The site on ArsD, the arsenical resistance operon trans-acting repressor of Escherichia coli, poses a problem of mixed chemistry. Its strands, helices and loops place hydrophobic side chains among lysines, arginines and glutamates, and covering any of those charges costs it water. The binder under review is an antibody Fv. All structures and binding outcomes here are computed, not measured.

Target sequence: MKMLTVFDPAMCCSTGVCGSDVDQVLVNFSADVQWLKGRGVQIERYNLAHEPMSFVENEKAKAFLEASGAEGLPLLLLDGETVMAGRYPKRAELARWFGIPLEKVGLASTSCCGGKTSCC

Starting Fv: VH: QITLKESGPTLVKPTQTLTLTCTVSGFSGVKNDDHWIRQPPGKALEWLGVIVVTGYTHYNAAFMSRLTITKDNSKNQVVLTMNNMDPVDTATYYCAREALGISFGVYWGQGTLVTVSS VL: DIQMTQSPSSLSASVGDRVTITCKASQDIEDFLAWYQQKPGKAPKLLIYDATSRLTGVPDRFSGSGYGTDFTFTISSLQPEDIATYFCQQAYSSRWTFGQGTKLEIK

This is the structural model for those sequences.
Amino acid sequence: MKMLTVFDPAMCCSTGVCGSDVDQVLVNFSADVQWLKGRGVQIERYNLAHEPMSFVENEKAKAFLEASGAEGLPLLLLDGETVMAGRYPKRAELARWFGIPLEKVGLASTSCCGGKTSCC
Amino acid sequence: QITLKESGPTLVKPTQTLTLTCTVSGFSGVKNDDHWIRQPPGKALEWLGVIVVTGYTHYNAAFMSRLTITKDNSKNQVVLTMNNMDPVDTATYYCAREALGISFGVYWGQGTLVTVSS
Amino acid sequence: DIQMTQSPSSLSASVGDRVTITCKASQDIEDFLAWYQQKPGKAPKLLIYDATSRLTGVPDRFSGSGYGTDFTFTISSLQPEDIATYFCQQAYSSRWTFGQGTKLEIK
Repeated sequence: MKMLTVFDPAMCCSTGVCGSDVDQVLVNFSADVQWLKGRGVQIERYNLAHEPMSFVENEKAKAFLEASGAEGLPLLLLDGETVMAGRYPKRAELARWFGIPLEKVGLASTSCCGGKTSCC
Repeated sequence: QITLKESGPTLVKPTQTLTLTCTVSGFSGVKNDDHWIRQPPGKALEWLGVIVVTGYTHYNAAFMSRLTITKDNSKNQVVLTMNNMDPVDTATYYCAREALGISFGVYWGQGTLVTVSS
Repeated sequence: DIQMTQSPSSLSASVGDRVTITCKASQDIEDFLAWYQQKPGKAPKLLIYDATSRLTGVPDRFSGSGYGTDFTFTISSLQPEDIATYFCQQAYSSRWTFGQGTKLEIK
């Protein structure tokens, strides 16, 4: 399974819920990260405000900050190579990258309804 | 500056295997997904398949039994193999690169017409 | 499979007219919808991605709107060079699907 490394901009938390402000993009992405981790995907996230040394120690992240500045974040690496910058991927994009079938994305069911055999 | 070019035979006999190579050139420091699409004369585009940045492949169910997409990153080439060609497979075949980095883009090759005829 | 139903299939309009093309997805695709222009004998050209985002270099007379299942592509003031076939494409799933296209002609 491939590893996703996420370099987040400076923020007080990775969930997107900080005080009275809600960043819906970060809320959605944080939920998607948990969804991927539940499927065994290896994901690491680093926050520039809390983990600045991780940005310096990663050559791709360091070069990115030198070239684009913090305003260019987030930076996403897949197995150490840039896959996305400046925006967060949506759940469908993540499913495609990790080979997760789309009919299982958001459709996982622990039970089947009576009378419809294709449900099972 | 990213340029894609499809290469391979333009005439194929029924039952033969088609192999098309997409060669990508130009500056690219970013991971990508690579697609194959075809367009029969006078008809809509038909998506054939993709090899995504992680190496997984996804195929159109109508073609998946006879379709293979592979990629050679060292040569920056994406290869389509399609078995058991039939005259209905006559179409212009395109490769397309979906760039995933800072600037989103989908870059298409010029296309190559493949005629399947006795 | 996500089907894309495009309407109208053909359209004739005058220079300066506002042109509207619609596309309906068979299921919710959020904003993962693209609009392409294809001129005869040429490869498709991406104009709009993520339903509303215009690619750099695309004239601002081209626009897109919609979310979920219903999408609209608009040319605000038709120009002679806009003669082409236009089609939508969903990128929500790993499998792209295309609308059948709208052939645009100028009177």

Binder residues carry H: for the heavy chain or L: for the light chain, and residues without a prefix belong to ArsD. Numbering runs sequentially along each chain and follows no antibody convention. Each candidate is built from, and compared with, the best design so far, called the reference.

## Candidate 1

With phenylalanine in place of L:Trp96, the binder is predicted to bind ArsD far more avidly. The starting Fv has no reliable placement on the target, so there are no old contacts to compare. The new ring, in CDR-L3, rests against Arg96, and may fit beside that arginine more easily than the larger indole. This becomes the reference.

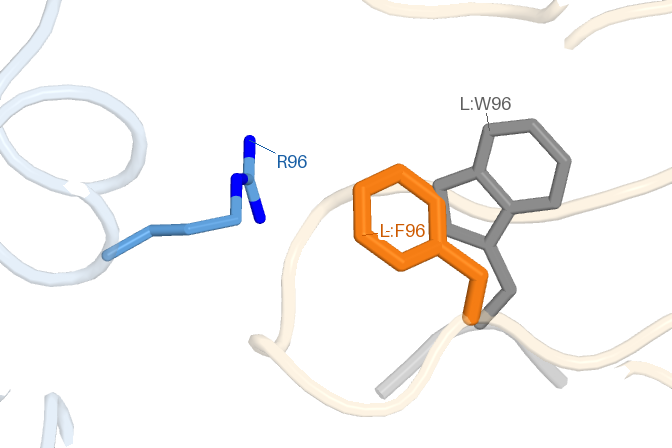
Phenylalanine in place of L:Trp96 beside Arg96, with the old side chain gray, the new one orange and the target blue. Here and below, any dashes link polar atoms that lie close in one sampled model; some don't hold up in repeat predictions, and the text doesn't count them.

## Candidate 2

Leucine goes in place of both H:Lys31 and H:Gly105, and phenylalanine in place of L:Leu55. Computationally, this binds slightly more favorably than the reference. In CDR-H1, H:Lys31 lies against Glu81 and Val83, close to the like charge of Lys2. Leucine keeps that packing and the backbone hydrogen bond with Thr82, removes the charge and reaches Leu78. The other two positions make no lasting target contact before or after, but the small gain cannot be assigned to one mutation. All three carry forward.

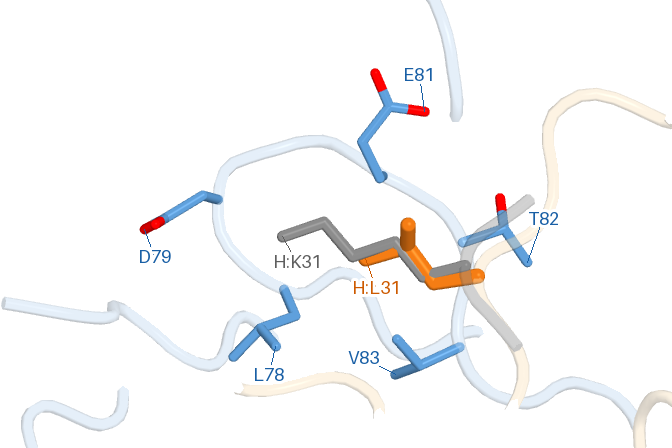
Leucine in place of H:Lys31, with Leu78, Glu81, Thr82 and Val83.

## Candidate 3

With lysine in place of H:Gly29, glutamine in place of L:Ser93 and glutamate in place of L:Ser94, predicted binding deteriorates sharply. H:Gly29 grazes Lys60 and Glu81, the lysine only Glu81. L:Gln93 keeps the backbone hydrogen bond to Arg96, but L:Glu94 gives up most of serine's packing there. H:His58 also loses its packing against Arg96, and Thr82 loses cover, which probably outweighs new contacts with Lys2 and Lys104.

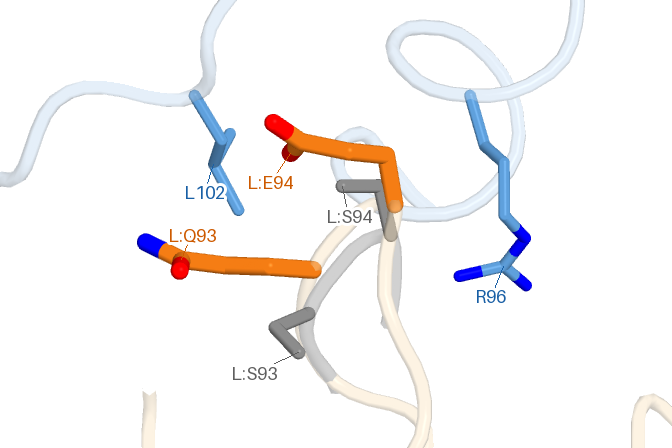
Glutamine in place of L:Ser93 and glutamate in place of L:Ser94, with Arg96 and Leu102.

## Candidate 4

This variant has lysine in place of H:Leu31, isoleucine in place of H:Val53 and histidine in place of H:Phe104. It is modelled as much the weaker binder. H:Val53 in CDR-H2 nestles against Leu78, Val83 and Trp97, whereas isoleucine retains only Val83. H:Lys31 loses the backbone bond with Thr82, and H:104 stays off the target. The hydrophobic patch may have little room for an extra carbon, though that mutation is not isolated. New salt bridges to Arg96 do not compensate.

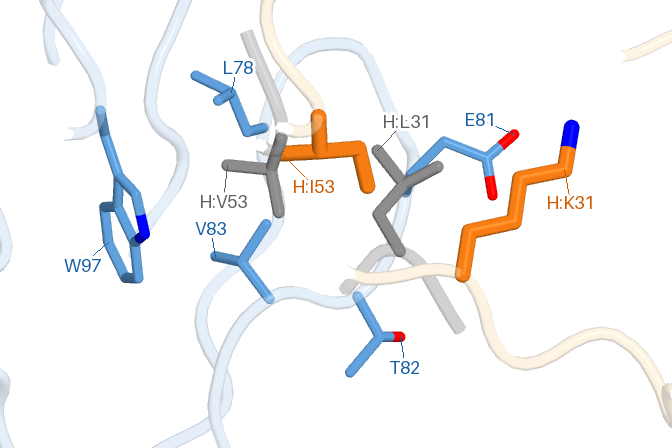
Isoleucine in place of H:Val53 and lysine in place of H:Leu31, with Leu78, Thr82, Val83 and Trp97.

## Candidate 5

Once aspartate is in place of H:Gly55, the binder is expected to grip about as tightly as the reference. The glycine has no stable partner, and the aspartate only brushes Lys2, while H:Leu100 slips off Thr82 and Ala85. So glancing an encounter between opposite charges is probably worth little. The reference stands.

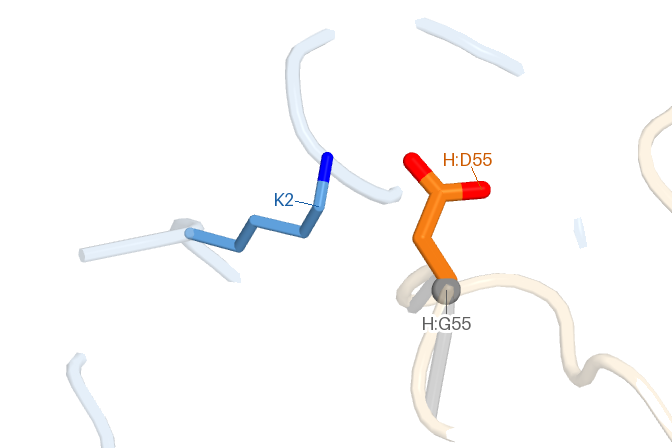
Aspartate in place of H:Gly55, with Lys2.

## Candidate 6

With glutamate in place of L:Ser93, the prediction is less avid binding. Both residues hydrogen-bond to Arg96 through their backbone, and the carboxylate finds no salt bridge. Elsewhere, L:Tyr92 gains Val105 and H:Leu100 loses Ala85. These small changes do not clearly explain the decline.

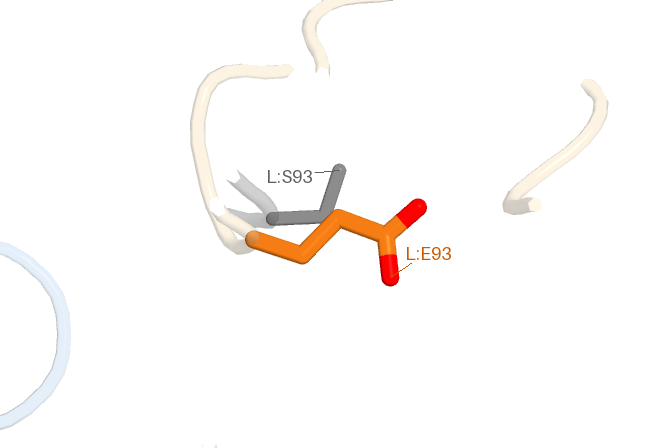
Glutamate in place of L:Ser93, with no target residue near enough to draw.

## Candidate 7

Computationally, the binder carrying asparagine in place of H:Tyr56 binds less favorably than the reference. The CDR-H2 tyrosine lies against Gly99, whereas asparagine hydrogen-bonds to the backbone of Trp97. In this background the polar bond seems not to repay the lost ring packing, even with new CDR-L1 contacts around Lys104 and Leu107.

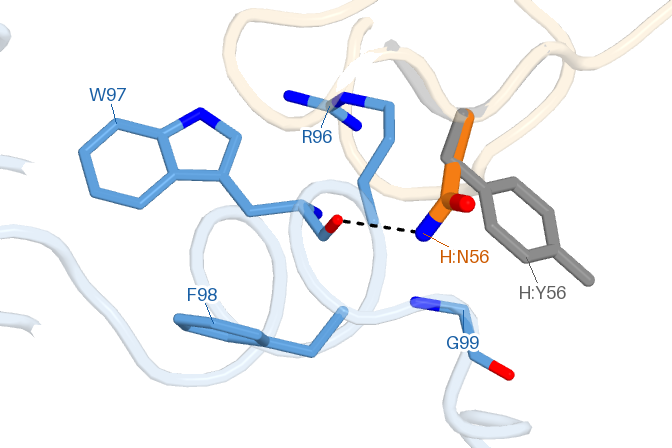
Asparagine in place of H:Tyr56 beside Arg96 to Gly99, with the old binder superimposed on the new pose.

## Candidate 8

With asparagine in place of H:Tyr56, glycine in place of H:Ala99 and tryptophan in place of L:Phe96, modelled binding deteriorates greatly. The asparagine again trades Gly99 for Trp97, H:Gly99 newly skims Arg87, and tryptophan still meets Arg96. However, H:Val53 leaves Leu78, and H:Leu100 leaves Thr82 and Val83. Given candidate 1, the restored indole is a likely contributor, perhaps by unsettling packing elsewhere.

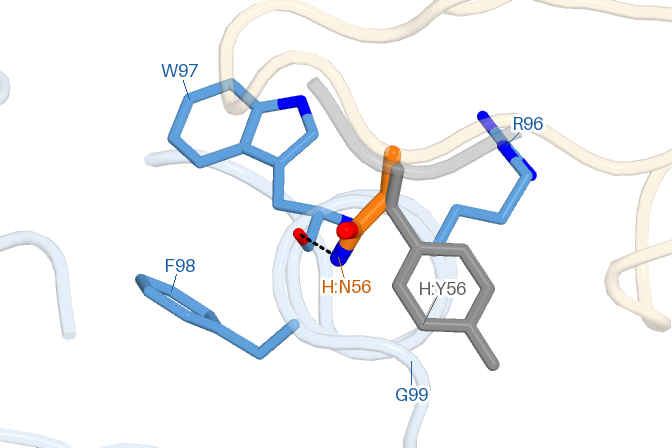
Asparagine in place of H:Tyr56, with Arg96, Trp97, Phe98 and Gly99.

## Candidate 9

The variant with leucine in place of H:Asn32 is predicted to be the stronger binder. Neither residue holds a contact with ArsD, so the effect is presumably indirect. The backbone of nearby H:Gly29 gains a hydrogen bond to Lys60, while H:Leu100 loses Ala85. Leucine may settle CDR-H1 into a more suitable shape. This becomes the reference.

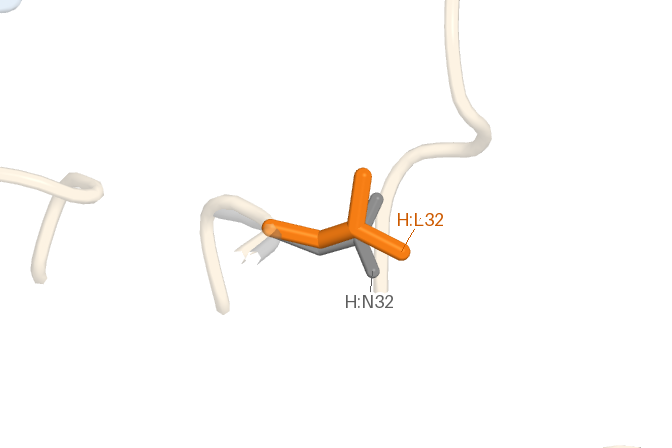
Leucine in place of H:Asn32, with no target residue close enough to show.

## Candidate 10

Once lysine is in place of H:Leu31, the expected grip is about as tight as the reference's. Packing against Glu81 and the backbone bond with Thr82 survive. The Val83 contact goes and the charge again approaches Lys2, while CDR-H2 picks up Lys2 and Phe98. Leucine itself thus seems to matter little in this background, a caution against crediting it for candidate 2. The reference is unchanged.

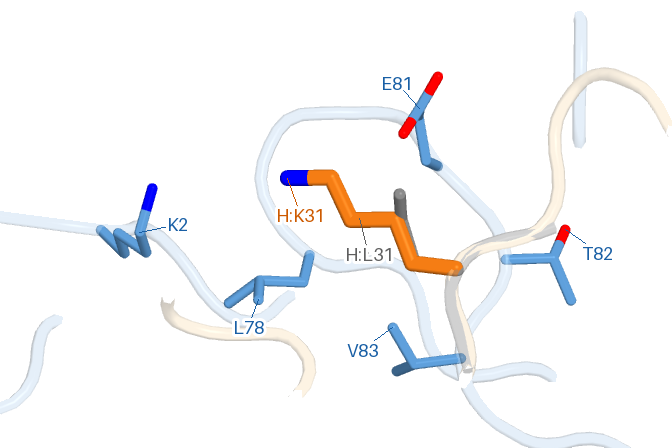
Lysine in place of H:Leu31, with Lys2, Glu81, Thr82 and Val83.

## Candidate 11

With serine in place of H:Gly29, tyrosine in place of H:Leu31 and glutamate in place of H:His58, the binder is predicted to bind far less avidly. The three positions lose their respective hydrogen bonds to Lys60, Thr82 and the Arg96 backbone, leaving only tyrosine against Glu81. The Fv shifts, and H:Val52 comes away from Arg96 and Trp97. Despite its complementary charge, glutamate does not take over histidine's packing against Arg96, though any of the three mutations could drive the loss.

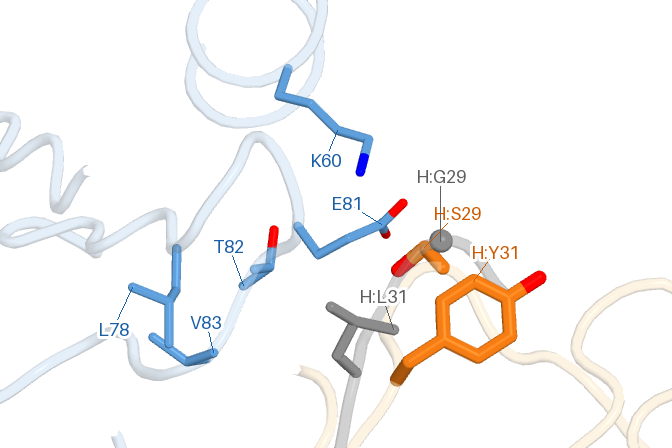
Tyrosine in place of H:Leu31 and serine in place of H:Gly29, with Lys60, Glu81, Thr82 and Val83.

## Candidate 12

Isoleucine goes in place of H:Leu31, asparagine in place of H:Tyr56 and serine in place of L:Ala91. Computed binding is comparable to the reference's. Isoleucine loses Val83 but keeps Glu81 and the Thr82 bond, and serine preserves the backbone bond to Arg96. Asparagine makes the exchange that is costly in candidate 7. New contacts with Lys2 and Arg87 may offset it, or the present background may tolerate it better. Nothing carries forward.

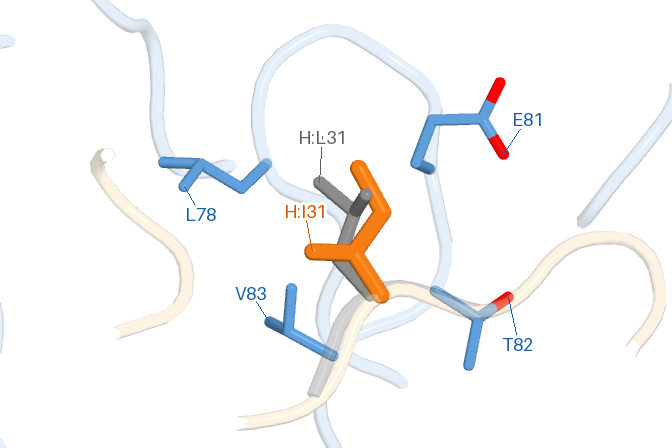
Isoleucine in place of H:Leu31, with Leu78, Glu81, Thr82 and Val83.

## Candidate 13

Predicted binding deteriorates with lysine in place of H:Gly101. This CDR-H3 position keeps its backbone hydrogen bond to Arg87, but the side chain adds no contact, and H:Leu31 loses Val83. Gains at Trp97 and Lys2 fall short. The loop may need glycine's conformational freedom, or a positive charge may be unwelcome near Arg87.

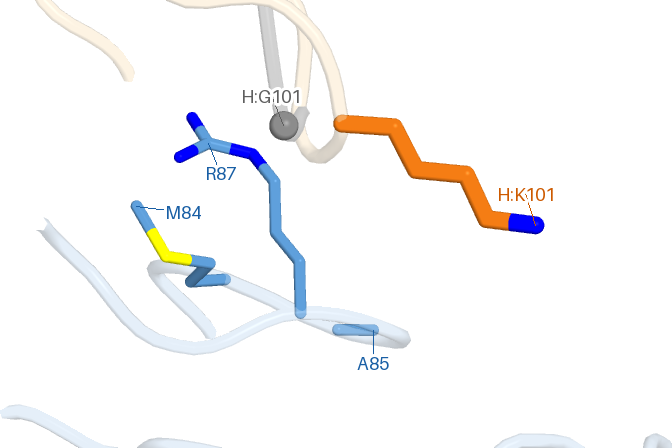
Lysine in place of H:Gly101, with Met84, Ala85 and Arg87.

## Candidate 14

Built with methionine in place of L:Phe32, this variant is modelled as neither stronger nor weaker. The CDR-L1 phenylalanine leans on Lys90 and Ala92, and methionine covers both as well as Glu93. A flexible nonpolar chain apparently serves as well as a ring here. The reference keeps phenylalanine.

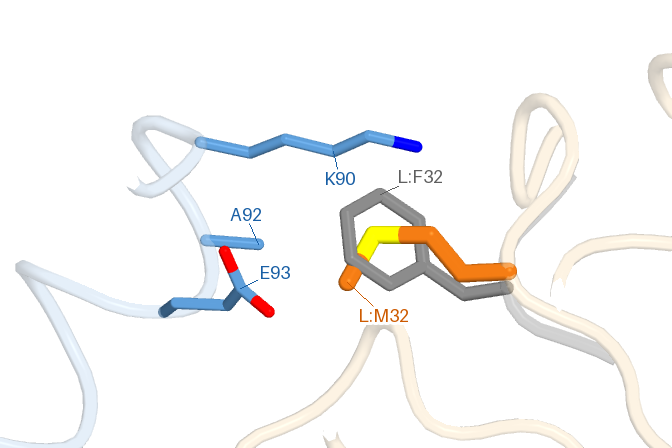
Methionine in place of L:Phe32, with Lys90, Ala92 and Glu93.

## Candidate 15

Once lysine is in place of H:Gly101, histidine in place of H:Ser103 and glutamate in place of L:Asp28, the binder is expected to grip more loosely. The lysine now reaches Ala85 and Gly86. Histidine stays against Glu93 but lacks serine's hydrogen bond, and glutamate touches Lys104 without aspartate's salt bridge. Both polar pairings may depend on a short side chain, although the lysine alone is already unfavorable.

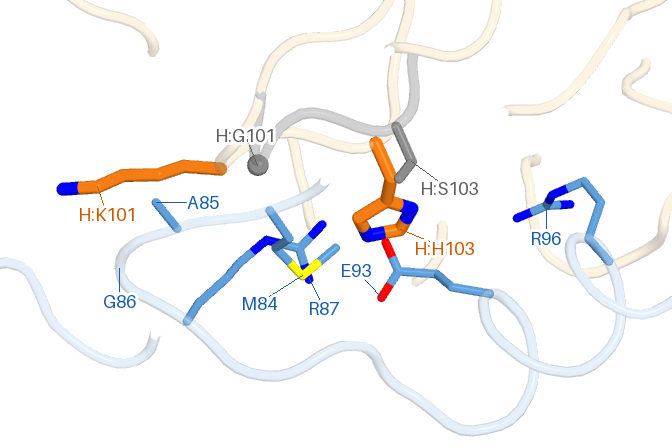
Lysine in place of H:Gly101 and histidine in place of H:Ser103, with Ala85, Gly86, Arg87 and Glu93.

## Candidate 16

With threonine in place of H:Val52, aspartate in place of H:Gly55 and asparagine in place of H:Tyr56, the binder is predicted to bind much as before. Threonine, shaped like valine, keeps the packing against Arg96 and Trp97 and adds a hydrogen bond to the Trp97 backbone. Asparagine leaves Gly99 to bond there too, and aspartate grazes Lys2. Lost packing by H:Thr54 on Leu78 and H:His58 on Arg96 may cancel these gains. None is retained.

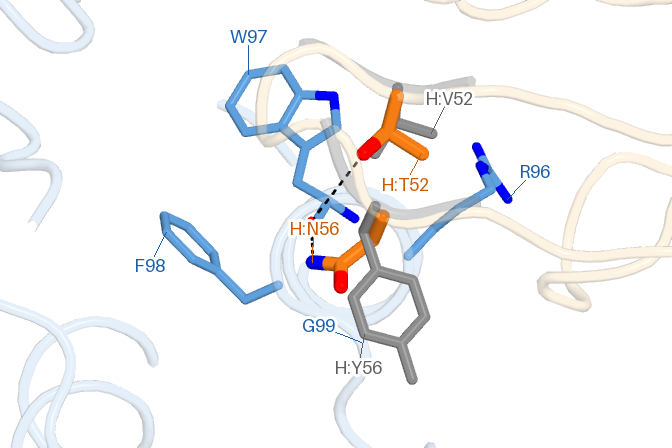
Asparagine in place of H:Tyr56 and threonine in place of H:Val52, with Arg96 to Gly99.

## Candidate 17

Glycine goes in place of L:Asp28, tryptophan in place of L:Ser93 and glutamate in place of L:Phe96. Computationally, binding compares unfavorably with the reference. Tryptophan spreads over Ala92, Ala95, Arg96 and Ile100 to Leu102, and glutamate swaps ring packing for a salt bridge with Arg96. Against that, the Lys104 salt bridge disappears, as do the backbone bonds from L:91 and L:93 to Arg96. The added surface seems a poor exchange for the original hold on that arginine.

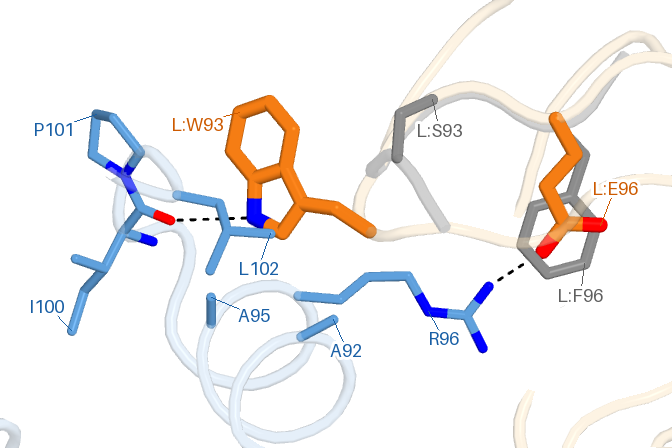
Tryptophan in place of L:Ser93 and glutamate in place of L:Phe96, with Ala92, Arg96, Ile100 and Leu102.

## Candidate 18

With asparagine in place of H:Tyr56, alanine in place of L:Phe55 and serine in place of L:Ala91, predicted binding remains comparable. Asparagine again exchanges Gly99 for the Trp97 backbone, and serine keeps the backbone bond to Arg96. L:55 in CDR-L2 stays out of the interface with either side chain. The contacts do not explain why asparagine is tolerated here. The reference stands.

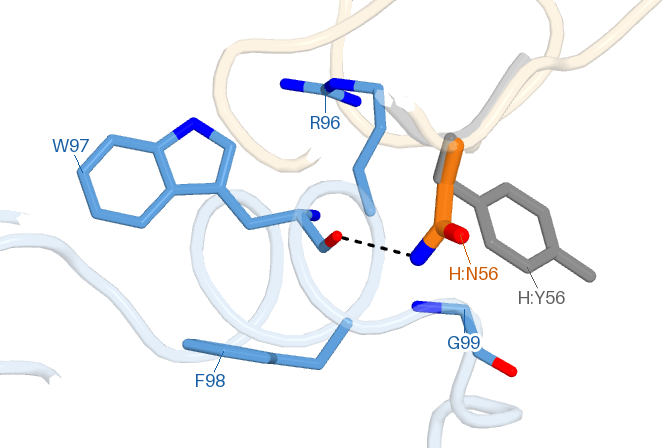
Asparagine in place of H:Tyr56, beside the stretch from Arg96 to Gly99.

## Candidate 19

This variant has asparagine in place of H:Gly29 and tryptophan in place of both H:His58 and L:Ser94. It is modelled as by far the weaker binder. Both indoles keep contact with Arg96 and extend to Ile100, with L:Trp94 reaching Leu102 and Val105. Yet H:29 loses its bond to Lys60, L:Ala91 its bond to Arg96, and packing at Ala92 and Glu93 lapses from L:Phe32 and H:Ser103. The bulky rings may win their contacts by displacing neighbors, though the asparagine could share the blame.

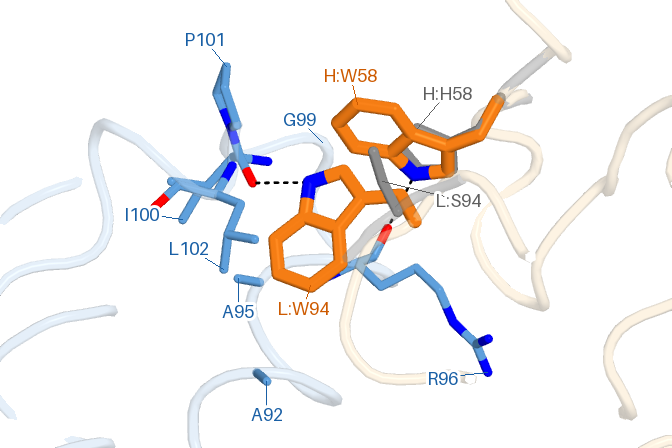
Tryptophan in place of both L:Ser94 and H:His58, with Ala92, Arg96, Gly99, Ile100 and Leu102.

## The best design

Candidate 9 is the best overall, with a confidently modelled interface and far better predicted binding than the start. It carries leucine in place of H:Lys31, H:Asn32 and H:Gly105, and phenylalanine in place of L:Leu55 and L:Trp96.

Final Fv: VH: QITLKESGPTLVKPTQTLTLTCTVSGFSGVLLDDHWIRQPPGKALEWLGVIVVTGYTHYNAAFMSRLTITKDNSKNQVVLTMNNMDPVDTATYYCAREALGISFLVYWGQGTLVTVSS VL: DIQMTQSPSSLSASVGDRVTITCKASQDIEDFLAWYQQKPGKAPKLLIYDATSRFTGVPDRFSGSGYGTDFTFTISSLQPEDIATYFCQQAYSSRFTFGQGTKLEIK

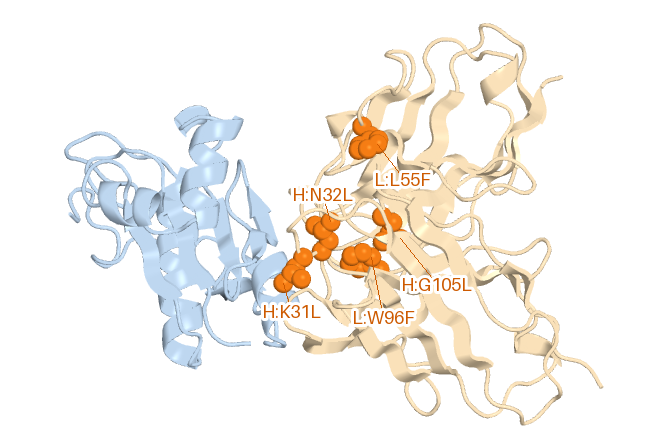
The whole final complex, with ArsD pale blue, the binder pale orange and side chains that differ from the start as orange spheres.

## What ArsD asks of a binder

The predictions favor a close fit around Arg96: phenylalanine at L:96, histidine at H:58 and small residues at L:91, L:93 and L:94, with L:91 and L:93 bonding through their backbone. They favor compact side chains at H:52 to H:54 against Leu78, Val83, Trp97 and Phe98, while H:Leu100 covers Thr82 to Met84. CDR-H1 contributes backbone bonds to Lys60 and Thr82, and benefits from leucine at H:32 even without direct contact. The favored polar contacts come from H:Gly101 to Arg87, H:Ser103 to Glu93, L:Asp28 to Lys104 and L:Asp31 to Lys90.

There is predicted latitude for lysine at H:31 and methionine at L:32. Tyrosine remains the safer choice at H:56, where asparagine is unfavorable alone but tolerated in some combinations.

The predictions argue against tryptophan at L:96, glutamate at L:93 and lysine at H:101. With less certainty, because the mutations come in groups, they also disfavor replacing H:Gly29, enlarging H:Val53 and crowding Arg96 with indoles. Every candidate that gains a salt bridge to Arg96 loses other contacts and is predicted to bind worse, so preserving the packing and backbone bonds around that arginine is favored over pairing its charge.